The starting design is a 93-residue minibinder that lays its first and third helices against the strands and neighboring loops of a DUF306 domain-containing protein from Bacteroidota. All structures and binding effects described here come from computation, and none was measured in a laboratory.

Target: MKQRNNYLLLVLTIILFASCTNKETRTIAGNWEVLTVNDLSSFEYPADFFINLETMKIVGFSGCNRFFGSIKTLDNSLVFDKMGGTRKACPDMTSENLFLMAMQEVKSFSFNNENLQLLNENNEVLITLKSIAEEEEEE

Starting design: NEDEDETEEERYERRRKYYRRYNKAFNDLVLEIMEDEDEKPDESDEEFAKRVLKEARKYEKKYGVPLGSEFRFLVGNFRKNYDVSELEKELLQ

In silico complex, binder last:
């Protein structure tokens, strides 16, 4: 019987790889700028948001207003809930309304090259995003 | 004379930097409110509203941006039946 030594080494190796991959795995954490919402790809004021996976919170800008909420995620599942925000009126609310409606339908995510895709329950792309670097060190 | 010394591109960059500070100030404030809410389940509506006021002033000072317009919406999202009118007056003073 190939012994417990093989299993012990394999288990140790898996633990080490899991630890190392945290630095290299793609994550939904961080800052994101909206590229598309459904078929819409031209925005005067693109939405953007920050995901904090330590607290499971999202905060951002939806095109006119600020929004915030909670995240539930496991593997590639993703649901936003307890959403709140400001209620300013802007001259054109169309992009914000489409974005917020799409956010309510998100059930999972995937990565396409460098972009993040948020998907509905049928695995159709609702929102595409690009990562934005953390900028303001100087302040 | 200051408007004449500032190009259109410089004005755009100044406004962009301001909005970036504002966004970061609001995001930090809301993240802290949400985190503390999970840790303080027995906090009364008035205690919560006073904490939001204190934290809004902290982040206003830290980032140099006004957050007073957000106060009513922030309290209302977490304490829907609480009337913030008196505390809101304190913030605007």
């Amino acid at each position: 019987m190939k012994q417990r030594n093989n299993y012990l080494l394999l288990v140790l190796t898996i633990i080490l790889f899991a630890s190392c991959t945290n630095k290299e795995t793609r994550t939904i954490a961080g800052n994101w700028e909206v590229l598309t919402v459904n078929d819409l790809s031209s925005f005067e004021y693109p939405a953007d948001f920050f995901i904090n996976l330590e607290t499971m919170k999202i905060v951002g800008f939806s095109g006119c207003n600020r929004f915030f909420g909670s995240i539930k995620t496991l593997d590639n599942s993703l649901v936003f809930d307890k959403m709140g925000g400001t209620r300013k009126a802007c001259p054109d609310m169309t992009s914000e309304n489409l974005f917020l409606m799409a956010m309510q339908e998100v059930k999972s995510f995937s990565f396409n090259n460098e972009n993040l895709q948020l998907l509905n329950e049928n695995n159709e792309v609702l929102i595409t995003l690009k990562s934005i670097a953390e900028e303001e060190e100087e302040e | 004379n200051e408007d004449e010394d500032e190009t259109e591109e410089e004005r755009y960059e100044r406004r962009r930097k301001y909005y970036r500070r504002y966004n970061k100030a609001f995001n930090d404030l809301v993240l802290e409110i949400m985190e503390d809410e999970d840790e303080k389940p027995d906090e009364s509506d008035e205690e919560f509203a006073k904490r939001v006021l204190k934290e809004a002033r902290k982040y206003e000072k830290k980032y140099g941006v006004p957050l007073g317009s957000e106060f009513r919406f922030l309290v209302g999202n977490f304490r829907k039946n609480y009337d913030v009118s008196e505390l809101e007056k304190e913030l605007l003073q």

Binder helix 1 runs across target R66, V59, F68 and K57, while helix 3 meets F68 from another side and reaches the target loop from G84 to R87. Each variant is compared with the reference, the best design so far, which is initially the starting design. Swaps always name binder residues.

K24E reverses the charge of a helix 1 lysine that has no steady contact with the target. The swap is predicted to be harmful, and the variant yields no reliable bound model. With no direct contact to lose, the cause is unclear, though longer-range electrostatics may contribute.

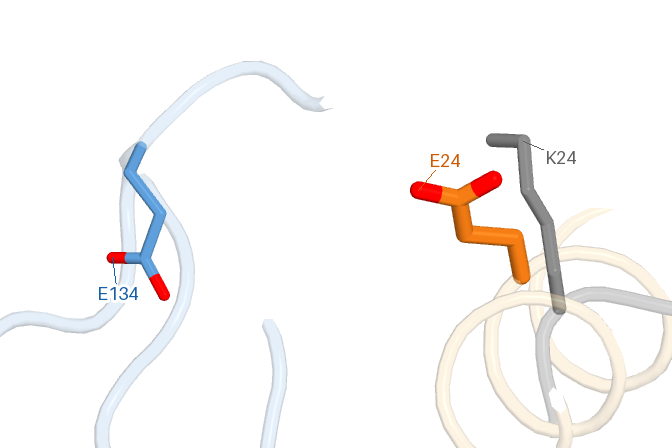
K24E near target E134, with the old side chain in gray, the new one in orange and target residues in blue. Throughout, dashed lines are the polar contacts of just the one model drawn; some don't hold up in repeat predictions, and the text doesn't count them.

F26L replaces a helix 1 ring that rests against target R66 and F68. This is computed to be unfavorable, and the binder's placement becomes uncertain. A short, branched leucine may fit poorly into the space beside the arginine.

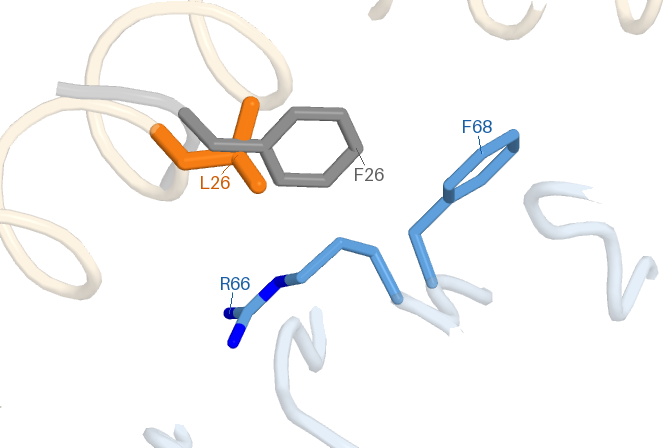
F26L with target R66 and F68.

F26M swaps the same ring, lying on target R66 and F68, for methionine. It is predicted to be helpful and becomes the reference. M26 touches only R66, and the binder shifts: its R20 gains a salt bridge to target E33, and its N23 a hydrogen bond to target D48. Binder R16 also approaches the like-charged target K130, and helix 3 gives up some packing. A flexible, unbranched side chain probably lets helix 1 settle in a way that phenylalanine and leucine do not.

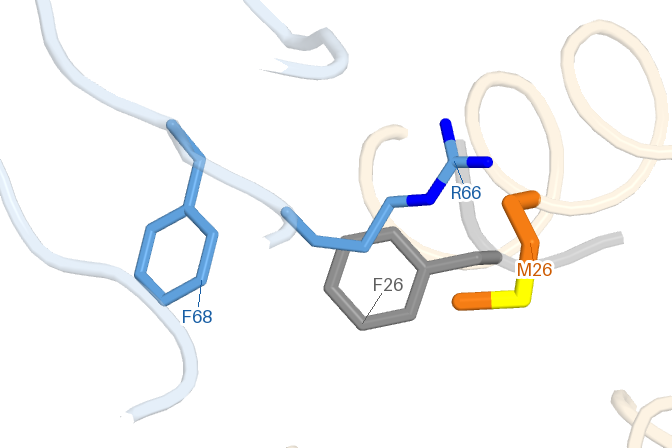
F26M with target R66 and F68.

M26E puts an acid in place of the methionine lying along target R66. The result is computed to be strongly unfavorable, with no dependable pose. Although a salt bridge looks possible on paper, the site seems to need nonpolar contact with the arginine's stem, and partly burying a carboxylate may be too costly.

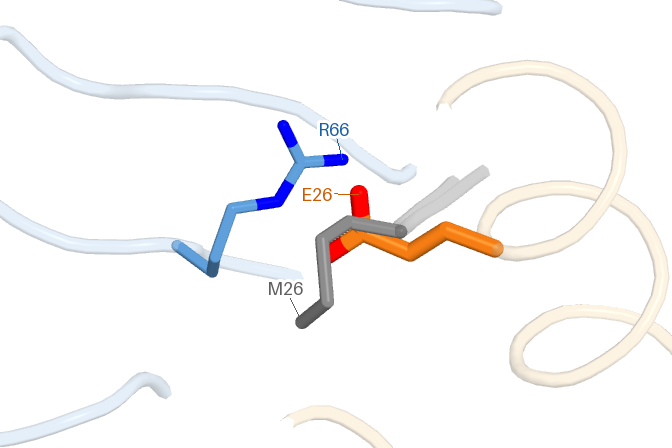
M26E beside target R66.

E35L changes a helix 1 glutamate that hydrogen-bonds to target N52 and leans on T55. The swap is computed to be favorable and is carried forward. Leucine loses the hydrogen bond but keeps the T55 contact, so nonpolar packing on the threonine is plausibly worth more than a polar bond that water can replace.

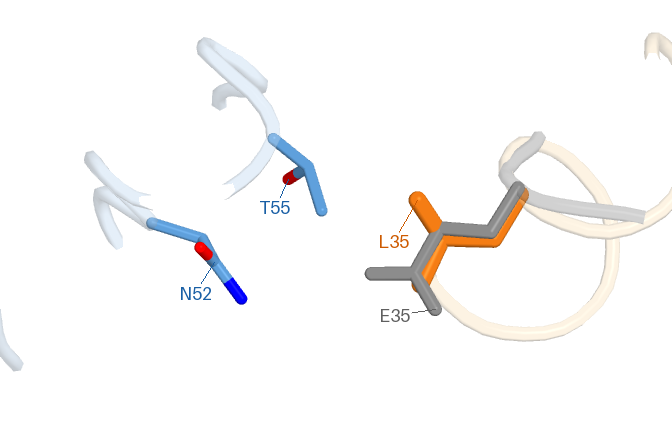
E35L with target N52 and T55.

In helix 3, N77E alters an asparagine that sits against target F68. It is predicted to be helpful and joins the reference. E77 retains F68, touches target G85 and forms a salt bridge with R87, while binder L31 loses contact with target V59. The longer, negative side chain likely succeeds by reaching the basic loop.

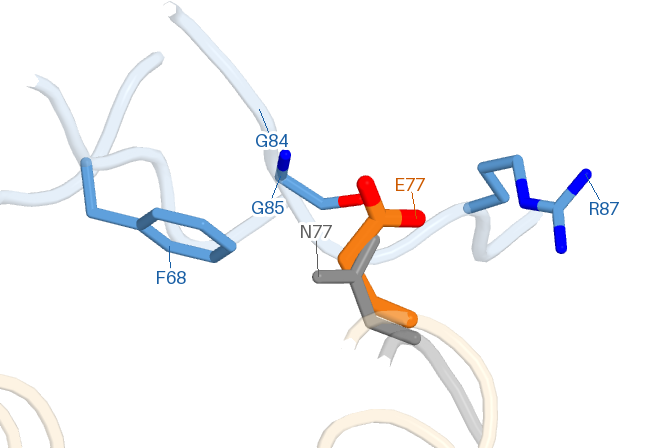
N77E with target F68, G84, G85 and R87.

E47K reverses a charge in helix 2, at a position with no lasting target contact. This is computed to be favorable, so the reference now carries F26M+E35L+N77E+E47K. K47 makes no steady contact either, but binder D38 regains a salt bridge to target K57 that was present at the start. Any effect is presumably indirect, and the contacts do not show how it arises.

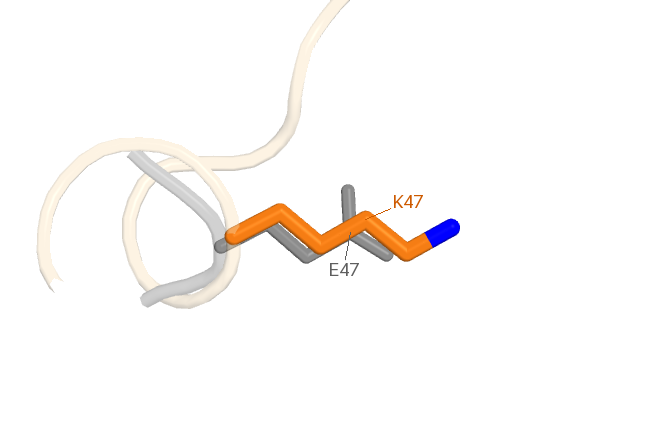
E47K, with no target residue close enough to be drawn.

N27M replaces a helix 1 asparagine that touches target V59 and hydrogen-bonds to both R66 and the backbone of G60. The swap is predicted to be very harmful, leaving no trustworthy model of the complex. Methionine is longer and lacks the amide, so it probably crowds the site while leaving those polar partners unsatisfied.

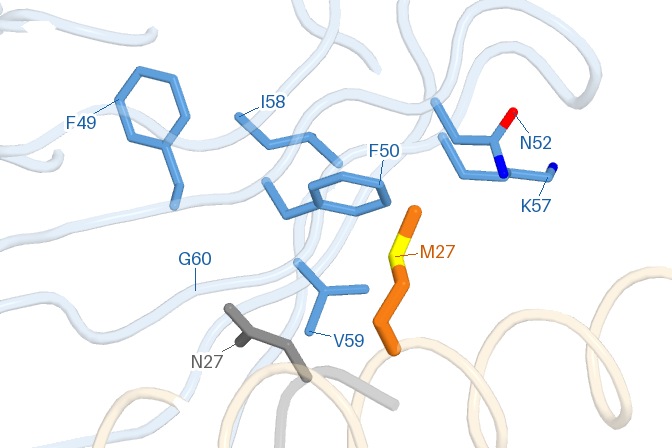
N27M with target F49, F50, N52 and K57 through G60.

Y19V shrinks a helix 1 tyrosine that only grazes target Y45. It is predicted to be harmless but brings no gain, and the reference stands. Valine has no steady contact, which suggests the ring contributes little.

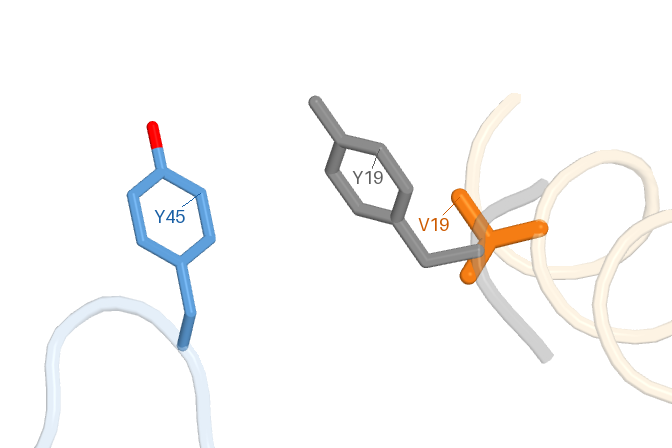
Y19V near target Y45.

E70D shortens a helix 3 glutamate that forms a salt bridge with target K88. The effect is computed to be neutral, and the swap is not kept. Aspartate loses the bridge, so that pairing appears dispensable.

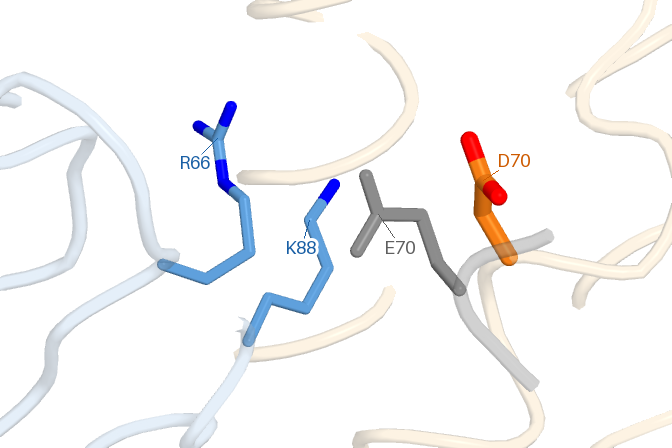
E70D with target R66 and K88.

F78W enlarges a helix 3 ring that rests on target F68. This is predicted to be harmless, without improving on the reference. Tryptophan keeps the F68 contact, and the site apparently accepts either aromatic residue.

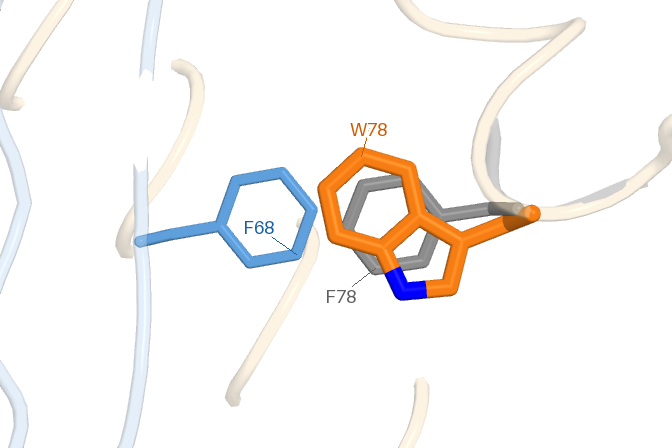
F78W against target F68.

E70I exchanges the glutamate paired with target K88 for a branched hydrocarbon. It is computed to be highly unfavorable. I70 lies against target R66, and binder F73 loses its contact with K88. Since aspartate drops the salt bridge without penalty, the likelier problem is nonpolar bulk intruding between basic residues and disturbing nearby packing.

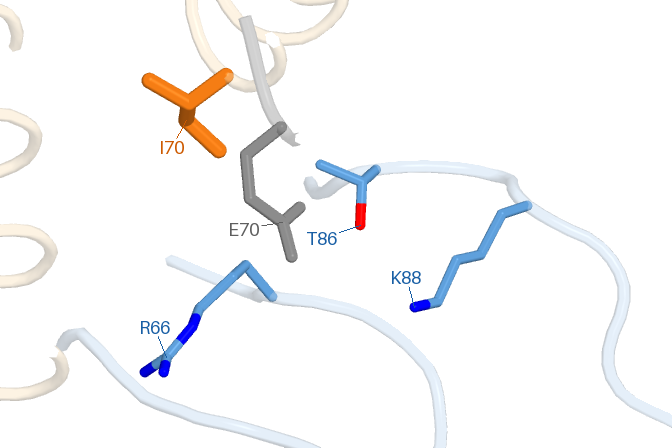
E70I with target R66, T86 and K88.

M34I changes a helix 1 methionine that spans target K57, F68 and G69. The swap is predicted to make little difference, and methionine stays. Isoleucine no longer reaches G69 but still covers K57 and F68, which seems to be enough.

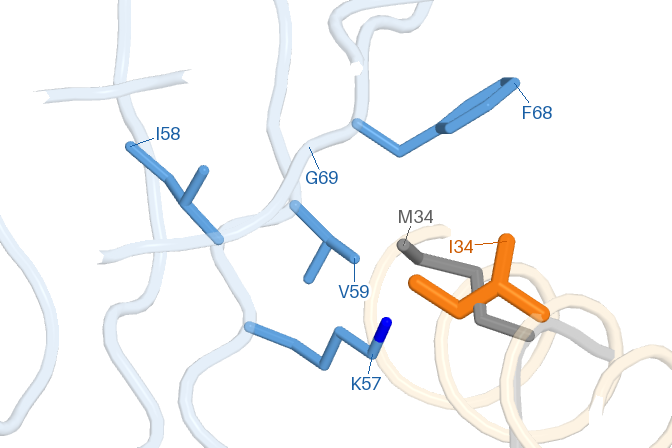
M34I with target K57, I58, V59, F68 and G69.

F78L removes the helix 3 ring that meets target F68. This is predicted to be severely harmful. Leucine still touches F68, but binder N27 trades its hydrogen bond with target R66 for one with D48, and binder K80 is no longer close to target R87. Given that tryptophan is tolerated, a large, flat side chain may be needed to hold the surrounding interface in place.

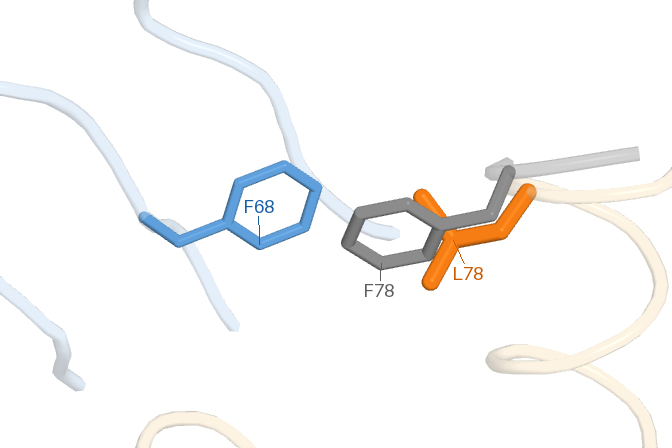
F78L against target F68.

R21N neutralizes a helix 1 arginine that has no persistent target contact. The change is computed to be unfavorable. Asparagine makes no steady contact either, so the interface offers no direct explanation. Weaker helix formation or lost attraction to the target's acidic tail could be involved.

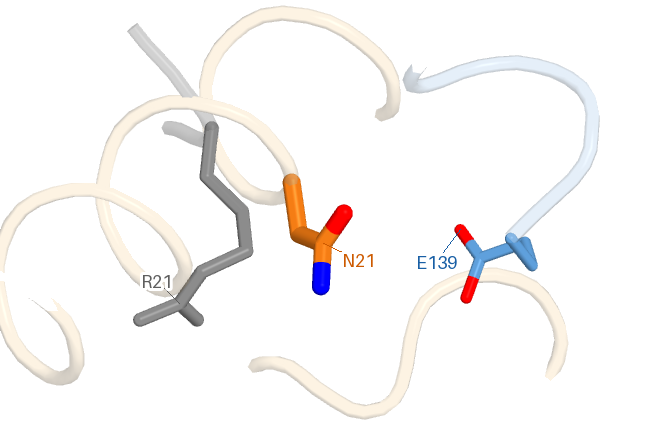
R21N near target E139.

M34K puts a positive charge in place of the methionine covering target K57, F68 and G69. It is predicted to be harmful. K34 touches only F68, and binder N27 loses its bond to the target G60 backbone while gaining one to D48. Binder E70 parts from target K88, and binder E77 moves off F68 toward T86 and the R87 backbone. Because isoleucine is accepted, the likely cause is a charge entering a nonpolar patch beside the like-charged K57.

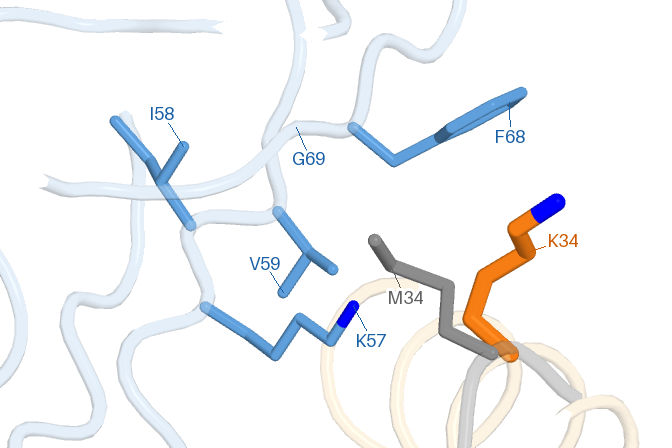
M34K with target K57, I58, V59, F68 and G69.

The best design overall is F26M+E35L+N77E+E47K. It has a confidently modelled interface and is computed to be far more favorable than the starting design.

Final design: NEDEDETEEERYERRRKYYRRYNKAMNDLVLEIMLDEDEKPDESDEKFAKRVLKEARKYEKKYGVPLGSEFRFLVGEFRKNYDVSELEKELLQ

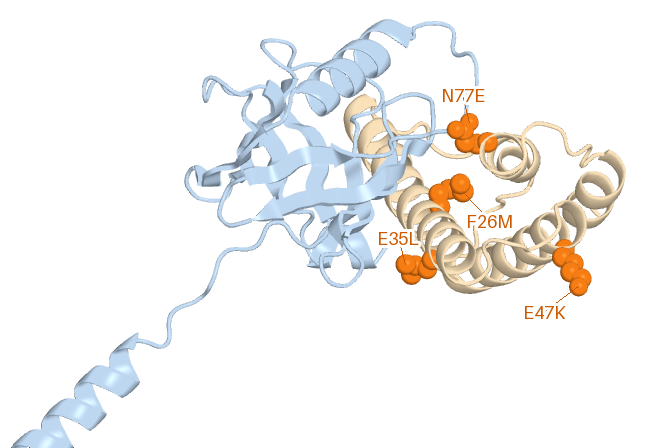
The whole final complex, with the target in pale blue, the binder in pale orange and side chains that differ from the start as orange spheres.

The predictions favor a binder that covers target V59, F68 and the stem of K57 with nonpolar side chains. That means methionine or isoleucine at binder position 34 and an aromatic ring at 78, alongside the untested V30 and L31. Methionine is preferred at 26, against target R66, and leucine at 35, against T55. The favored polar contacts are binder N27 bonding to target R66 and the G60 backbone, and binder E77 pairing with target R87. Either acid serves at binder position 70, and Y19 appears expendable.

The models argue against glutamate or leucine at binder position 26, methionine at 27, lysine at 34, isoleucine at 70 and leucine at 78. They also favor keeping the basic residues at 21, 24 and 47, although no direct contact explains that preference.